Q: A phenylalanine on a helix near the target's C-terminus stands out at this site. The target is a PemK/MazF family toxin from a type II toxin-antitoxin system, and the binder is an antibody Fv.

Target: MEINSFDIVLCEFYFSNLNQSKKRPVLVFKNNLPFDDFIAIPISSKIEKMSNDEILIELKNFENGSIPVKSKLILRKTFVVSKSSVIKKYGTVKEDFFKYTKKQFCKYFEC

Starting design: VH: QVQLVQSGAEVKKPGASVKVSCKASGYIFANYFTHWVRQAPGQGLEWMGYIFPILGITKYNEKFKGKATMTSDTSASTAYMELSSLRSDDTAVYYCARPEAFIPSYAYWGQGTTVTVSS VL: DIVMTQSPSTLSASVGDRVTITCKASQSVDDQVAWYQQKPGKAPKLLISDEGELESGVPSRFSGSGSGTEFTLTISSLQPDDFATYFCQQLYSFPLTFGQGTKLEIK

Predicted structure:
Amino acid sequence: MEINSFDIVLCEFYFSNLNQSKKRPVLVFKNNLPFDDFIAIPISSKIEKMSNDEILIELKNFENGSIPVKSKLILRKTFVVSKSSVIKKYGTVKEDFFKYTKKQFCKYFEC
Amino acid sequence: QVQLVQSGAEVKKPGASVKVSCKASGYIFANYFTHWVRQAPGQGLEWMGYIFPILGITKYNEKFKGKATMTSDTSASTAYMELSSLRSDDTAVYYCARPEAFIPSYAYWGQGTTVTVSS
Amino acid sequence: DIVMTQSPSTLSASVGDRVTITCKASQSVDDQVAWYQQKPGKAPKLLISDEGELESGVPSRFSGSGSGTEFTLTISSLQPDDFATYFCQQLYSFPLTFGQGTKLEIK
């Protein structure tokens, strides 16, 4: 499966409590790191309270594909993940949304 | 297995500097934030800042700007923190710590480096 | 800066007791609080992540709850190994801040 920046993909991770894995949608923020890794920003459907490092994502933000419900990107939880963890591709966000996300990312992390 | 091994204890005079190292093993060092946390004697924990090598970014707690300088050497899988113009109230244990993948809390800690500043 | 205030500062208890430690944030931190245990001369050890998950190897007698400004760490049946200092940490907003600590002592 080809993974590109702007993509929304479903990944499977293990939490530190060893006997659990979870599936979570993520935004592919930066692709083509060593060892087939990419930088991911995780997505949560828990939007009742929004922090200054969280960005709403909804159907209007997609170039193609979608997610089931209005959700949020959580910048503080940015992490590196292997392409081998990707289960499926949900879609791709619009370029202007991705540029906005990069701007907010650097505002939060001071890059 | 993830491991963070810090440099040994340091005794310094006021006005000197010290550079603490934190060598990582068991993971790709550049792919993770490394945070620095201090603990003065008999006191609680204070967050000092972080470095994220893959993106080349650092962030400092404003309290430690001008005091602390955080760097890394990716080829050596090592984070560094230098403290300048040491004073007696810089006496503390300094920890490096690493979060899990997308869990910001610190799952892994170095053993700590005691820095003692006395005349 | 978000101030995390722990209560009590010192807690005396006996083996088998149910113990609750409270952490209060000066403003809402949503659910983004982690709990650490520290024994003398040792690095802190993560007990409960900011996702509310118990860390690997941490006994099930430990649990965390709360959101907004009020958070609790509960030990359902205190064991000899649990006498230590406990810290909360907010991970909501920079600078990241810890509570001042709660020392749990044997009665």
């Amino acid at each position: 499966m080809e993974i590109n920046s702007f993509d929304i993909v479903l990944c499977e991770f293990y939490f530190s409590n060893l006997n659990q894995s979870k599936k979570r949608p993520v935004l592919v923020f930066k692709n083509n790191l060593p060892f087939d890794d990419f930088i991911a920003i995780p997505i949560s459907s828990k939007i009742e309270k929004m922090s200054n490092d969280e960005i709403l994502i909804e159907l209007k933000n997609f170039e193609n594909g979608s997610i089931p419900v209005k959700s949020k990107l959580i910048l503080r939880k940015t992490f590196v993940v292997s392409k081998s963890s990707v289960i499926k591709k949900y879609g791709t966000v619009k370029e202007d949304f991705f540029k906005y996300t990069k701007k907010q990312f650097c505002k939060y992390f001071e890059c | 297995q993830v491991q963070l091994v810090q440099s040994g204890a340091e005794v310094k005079k006021p006005g000197a500097s010290v550079k603490v190292s934190c060598k990582a093993s068991g993971y790709i060092f550049a792919n993770y934030f490394t945070h620095w946390v201090r603990q003065a004697p008999g006191q609680g924990l204070e967050w000092m800042g972080y470095i994220f090598p893959i993106l080349g970014i650092t962030k400092y707690n404003e309290k430690f700007k001008g005091k602390a300088t955080m760097t890394s050497d990716t080829s050596a899988s090592t984070a560094y923190m230098e403290l300048s113009s040491l004073r007696s109230d810089d006496t503390a244990v300094y920890y490096c710590a690493r979060p899990e993948a997308f869990i910001p809390s610190y799952a892994y800690w170095g053993q700590g480096t005691t820095v003692t500043v006395s005349s | 800066d978000i101030v995390m205030t722990q209560s009590p500062s010192t807690l005396s208890a006996s083996v088998g007791d149910r113990v609750t430690i409270t952490c209060k944030a000066s403003q809402s931190v949503d659910d983004q609080v982690a709990w650490y245990q520290q024994k003398p001369g040792k690095a802190p050890k993560l007990l409960i992540s900011d996702e509310g998950e118990l860390e690997s190897g941490v006994p099930s007698r430990f649990s965390g709850s709360g959101s907004g400004t009020e958070f609790t760490l509960t030990i359902s049946s205190l064991q000899p190994d649990d006498f230590a200092t406990y810290f909360c940490q907010q991970l909501y907003s920079f600078p990241l801040t810890f509570g001042q600590g709660t020392k749990l002592e044997i009665k």

What meets that ring?

A: Numbering sequentially along each chain, it is target F109, and VH F33, Y50 and I57 gather around it. All structures and outcomes here are computed by a predictive model, not measured.

Q: The first trial is VH K59L. What does the lysine do?

A: It forms a salt bridge with target E110. The replacement is predicted to be tolerated, and the starting design remains the current lead. Leucine still rests against E110, and VH F102 picks up target R24, so the charge pair seems dispensable.

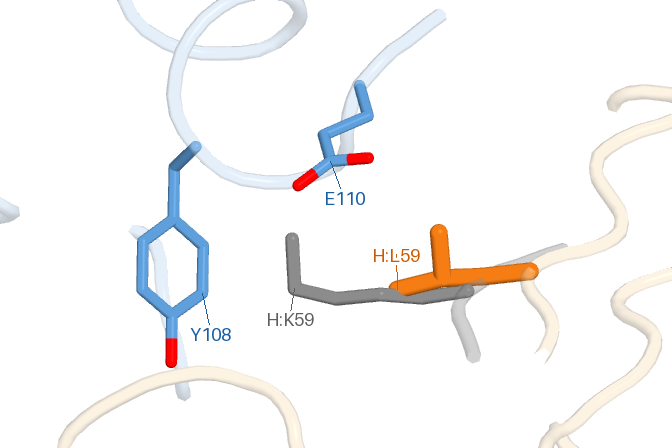
VH K59L is shown with the old side chain gray, the new one orange, and target Y108 and E110 blue. Dashes in these pictures mark polar contacts in a single prediction; only those that persist from model to model count as bonds in the text.

Q: What about VH A101G, in CDR-H3?

A: The alanine's methyl group lies against target F79. Removing it is predicted to be damaging, and the variant cannot be placed reliably. Glycine may cost both a nonpolar contact and some loop rigidity.

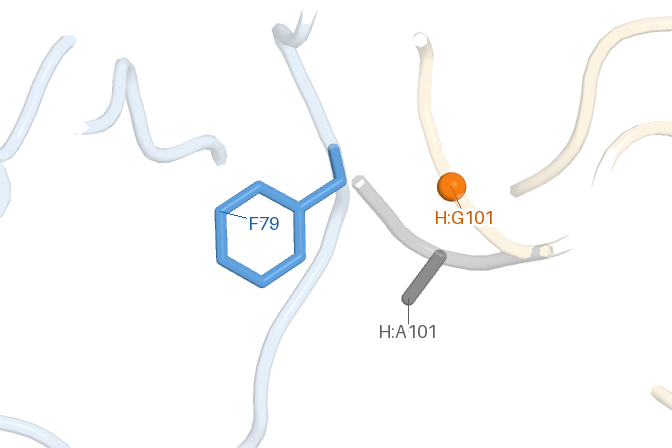
VH A101G is laid onto the earlier design's pose beside target F79.

Q: And VH L55E, in CDR-H2?

A: Leucine nestles against target I39 and F105. Glutamate is predicted to be severely damaging, with no trustworthy binding arrangement. Burying a charge against these hydrophobic residues is probably costly.

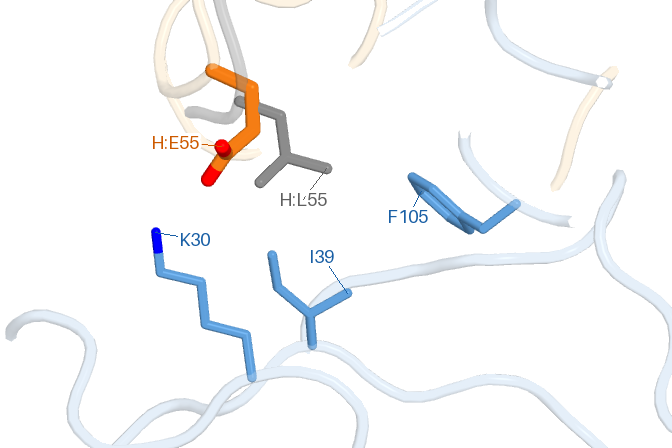
VH L55E is overlaid on the earlier design's pose with target K30, I39 and F105.

Q: How do VH F102P and I103Q fare together?

A: In CDR-H3, F102 touches target F13 and F79, while I103 has no consistent partner. The pair is predicted to be advantageous and enters the current lead. Proline keeps the F79 contact, and glutamine finds no steady one. A stiffer loop or a more polar exposed position could help, but neither replacement can be credited alone.

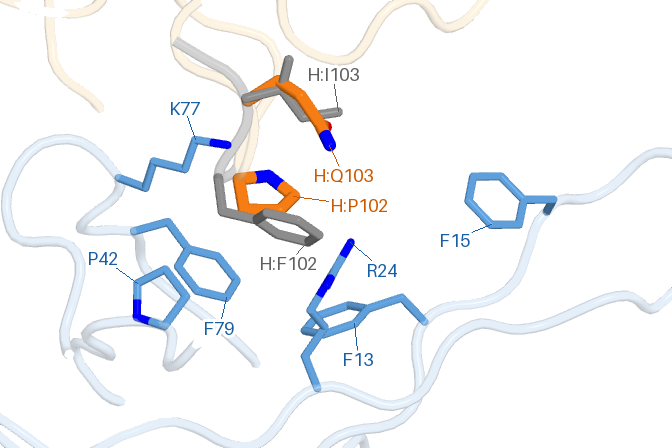
VH F102P and I103Q appear with target F13, F15, R24, P42, K77 and F79.

Q: What happens with VL Q32E, in CDR-L1?

A: In the current lead, glutamine hydrogen-bonds to target K77. The replacement is predicted to be advantageous and is carried forward. Glutamate forms salt bridges with target R76 and K77, suggesting that a negative charge suits this basic loop better than an amide of similar size.

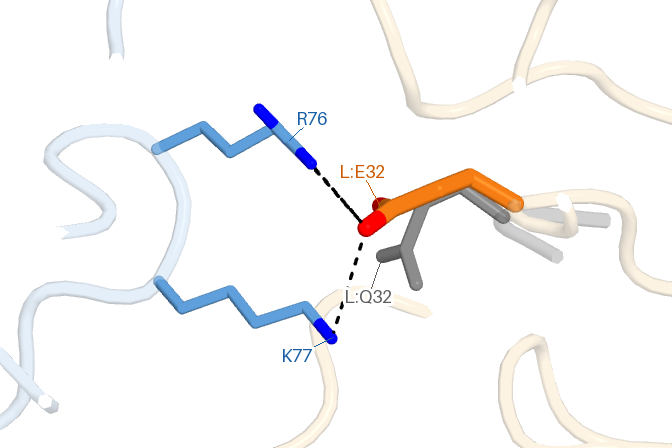
VL Q32E is shown with target R76 and K77.

Q: And VH L55Y?

A: Leucine still sits against target I39 and F105. Tyrosine is predicted to be severely damaging, and its contacts are too uncertain to describe. Taken with glutamate, this suggests a spot suited to a moderately sized, wholly nonpolar side chain.

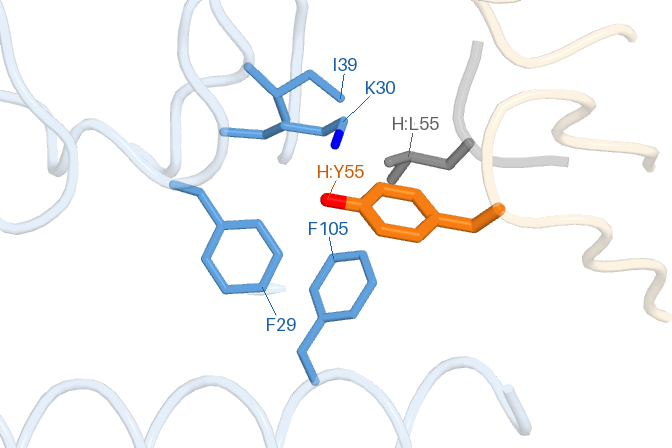
VH L55Y appears with target F29, K30, I39 and F105.

Q: What does VL S28N do?

A: This CDR-L1 serine only grazes target K49. Asparagine is predicted to be tolerated but is not kept. It grazes K49 too, probably too lightly to matter.

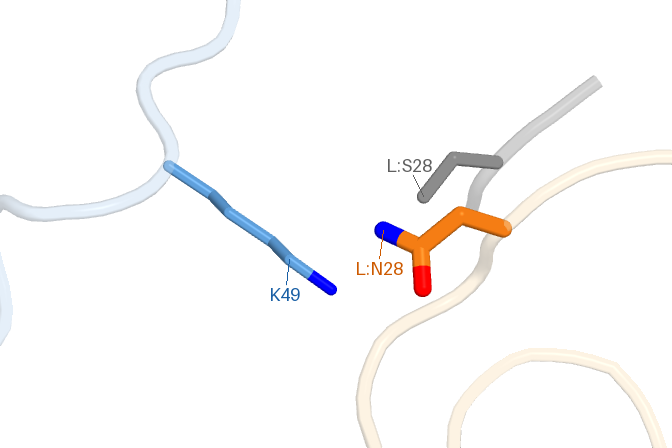
VL S28N is shown beside target K49.

Q: What about combining VH N31Y and P102I?

A: N31, in CDR-H1, hydrogen-bonds to target D37 and touches V80, while P102 meets target F79. The combination is predicted to be neutral, leaving the current lead unchanged. Tyrosine keeps both partners and adds a hydrogen bond to the target P34 backbone. Isoleucine reaches target F13, F15, R24 and F79. Broader contact need not mean a better design.

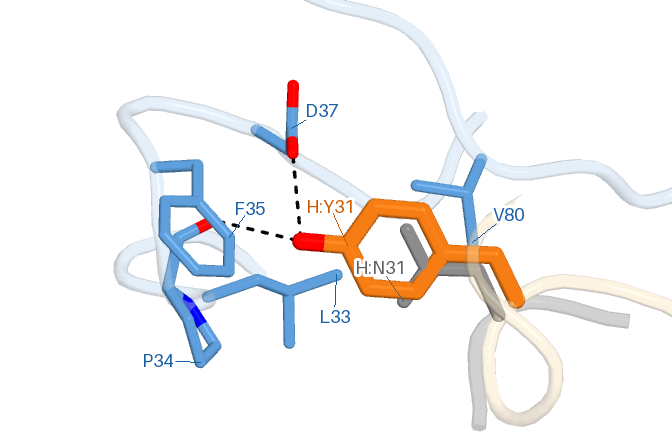
VH N31Y appears with target L33, P34, F35, D37 and V80.

Q: And VL Y92W, in CDR-L3?

A: Tyrosine leans on target S51 and R76. Tryptophan is predicted to be tolerated, without displacing the current lead. It meets the same residues, so either ring apparently serves.

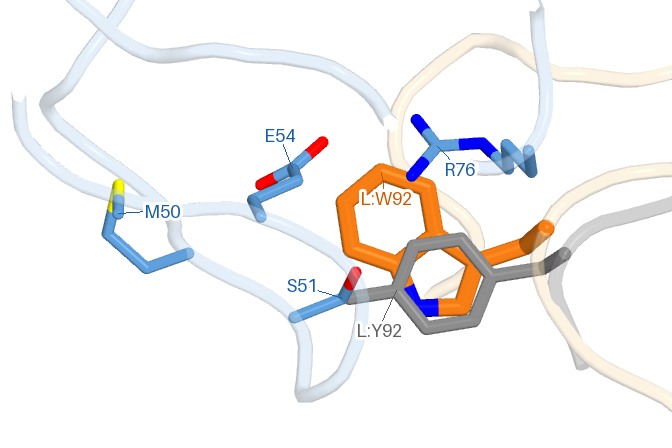
VL Y92W is shown with target M50, S51, E54 and R76.

Q: Next door, how does VL L91I fare?

A: Leucine just brushes target R76. This replacement is predicted to be damaging and is dropped. Isoleucine brushes R76 as well, and VH I54 gains a contact with target I39. The contacts do not explain the result.

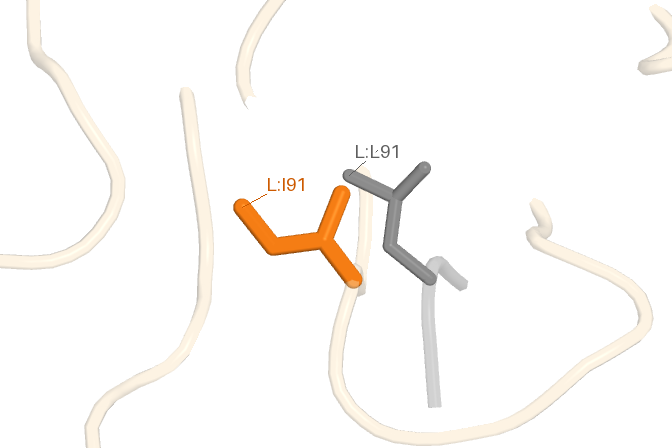
VL L91I is shown with no target residue close enough to draw.

Q: What about VH A101L?

A: Alanine contacts target F79. Leucine is predicted to be tolerated, and alanine stays. The larger side chain reaches target F79 and V80. Given the glycine result, having a side chain here may matter more than its size.

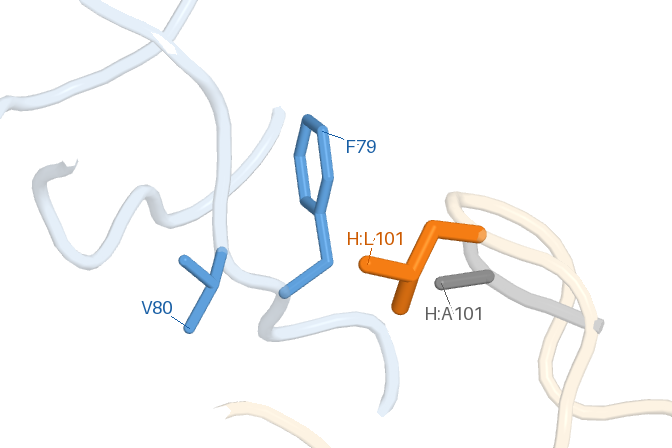
VH A101L appears with target F79 and V80.

Q: What happens with VL F94L?

A: This CDR-L3 phenylalanine rests on target Y108. Leucine is predicted to be strongly advantageous and joins the current lead. It makes only glancing contact with Y108, so added packing is no explanation. The smaller side chain might relieve crowding beside the helix.

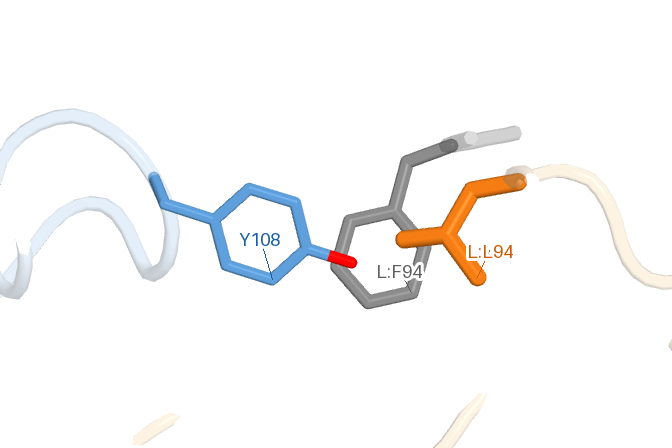
VL F94L is shown beside target Y108.

Q: And VH P102A?

A: Proline now touches target F13 and F79. Alanine is predicted to be tolerated but is not adopted. It meets target F13, F15 and F79, and its backbone hydrogen-bonds to target R24, while VH A101 loses F79. These shifts may offset each other, and proline's rigidity seems inessential.

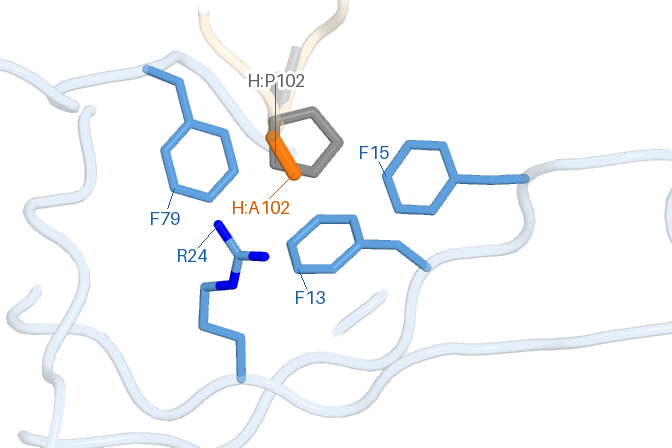
VH P102A appears with target F13, F15, R24 and F79.

Q: How about VH P102I by itself?

A: Proline's partners are again target F13 and F79. The predicted effect is neutral, so proline stays. Isoleucine keeps both and adds target R24, while VH A101 again loses F79. The position appears to accept nonpolar side chains of several shapes.

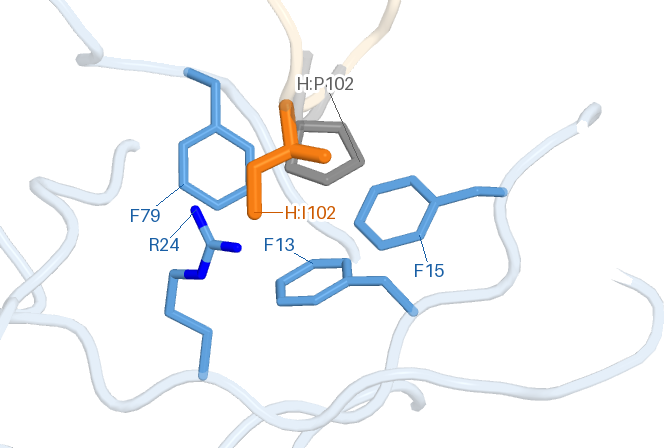
VH P102I is shown with target F13, F15, R24 and F79.

Q: What does VH P104S do?

A: This CDR-H3 proline has no persistent target contact in the current lead. Serine is predicted to be advantageous and is retained. It only skims target K77, but other contacts shift. VH A101 trades target F79 for K77, VH P102 leaves target F13 and F79 for R76, and VH L55 gains target K30. Removing the proline may let the loop settle differently.

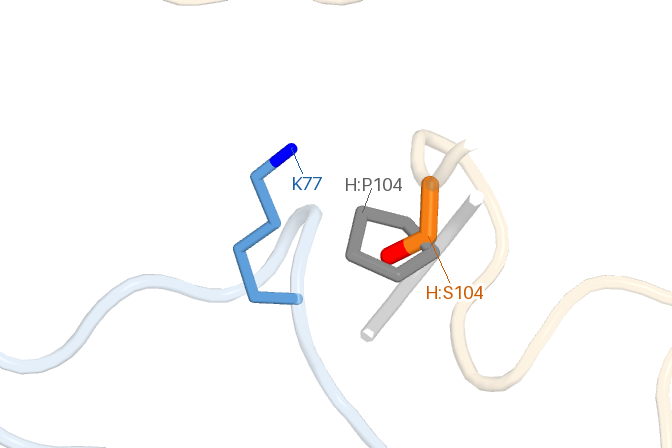
VH P104S appears beside target K77.

Q: And VL E51A, in CDR-L2?

A: Glutamate forms salt bridges with target K22 and R24. Alanine is predicted to be tolerated, though it is not carried forward. It has no steady partner, and the bridge from VL D50 to target K77 also disappears. These charge pairs may barely repay the cost of shedding water.

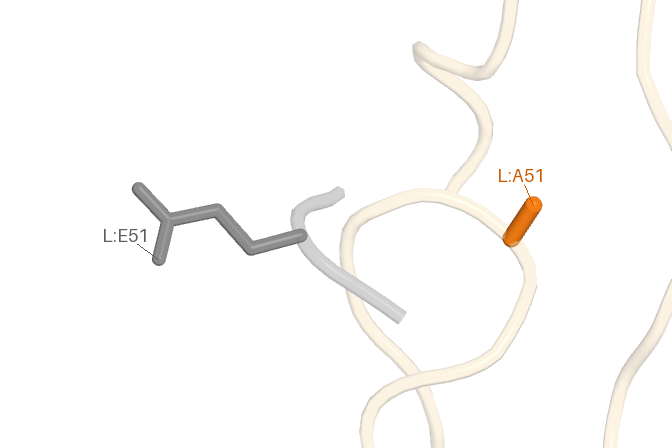
For VL E51A, the old binder is laid onto the new pose, with no target residue close enough to draw.

Q: Which design ranks best overall?

A: The one carrying VH F102P, I103Q and P104S with VL Q32E and F94L. It is predicted to be far better than the start, with a confidently modelled interface.

Final design: VH: QVQLVQSGAEVKKPGASVKVSCKASGYIFANYFTHWVRQAPGQGLEWMGYIFPILGITKYNEKFKGKATMTSDTSASTAYMELSSLRSDDTAVYYCARPEAPQSSYAYWGQGTTVTVSS VL: DIVMTQSPSTLSASVGDRVTITCKASQSVDDEVAWYQQKPGKAPKLLISDEGELESGVPSRFSGSGSGTEFTLTISSLQPDDFATYFCQQLYSLPLTFGQGTKLEIK

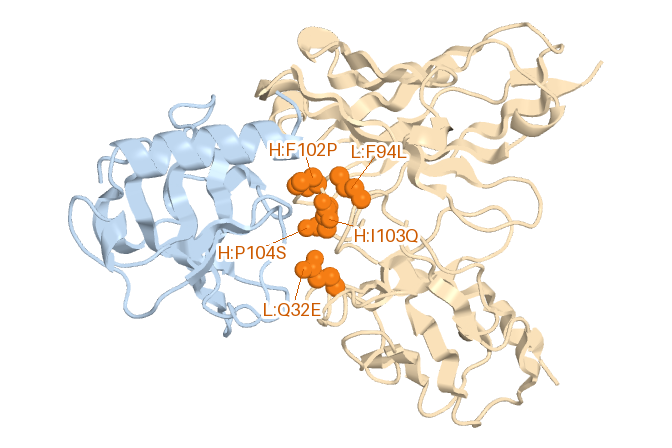
The whole final complex shows the target pale blue, the binder pale orange, and side chains differing from the start as orange spheres.

Q: What does this target want from a binder?

A: The predictions favor nonpolar cover over its helix and the adjoining strand. VH F33, Y50 and I57 surround target F109, and VH F52 meets target I39, though no trial varies them. Against target I39 and F105, VH 55 strongly prefers leucine to glutamate or tyrosine. Beside target Y108, VL 94 strongly prefers leucine to phenylalanine.

The target's basic loop favors an acid at VL 32, facing R76 and K77. In the final model, CDR-H3 lies along that loop too, with serine preferred to proline at VH 104, and VH Q103 hydrogen-bonding to target R76, K77 and Y108.

The predictions argue against charge or a bulky polar ring at VH 55, glycine at VH 101 and isoleucine at VL 91. They give little reward for extra bulk at VH 101 or 102, or for the salt bridges at VH 59 and VL 51.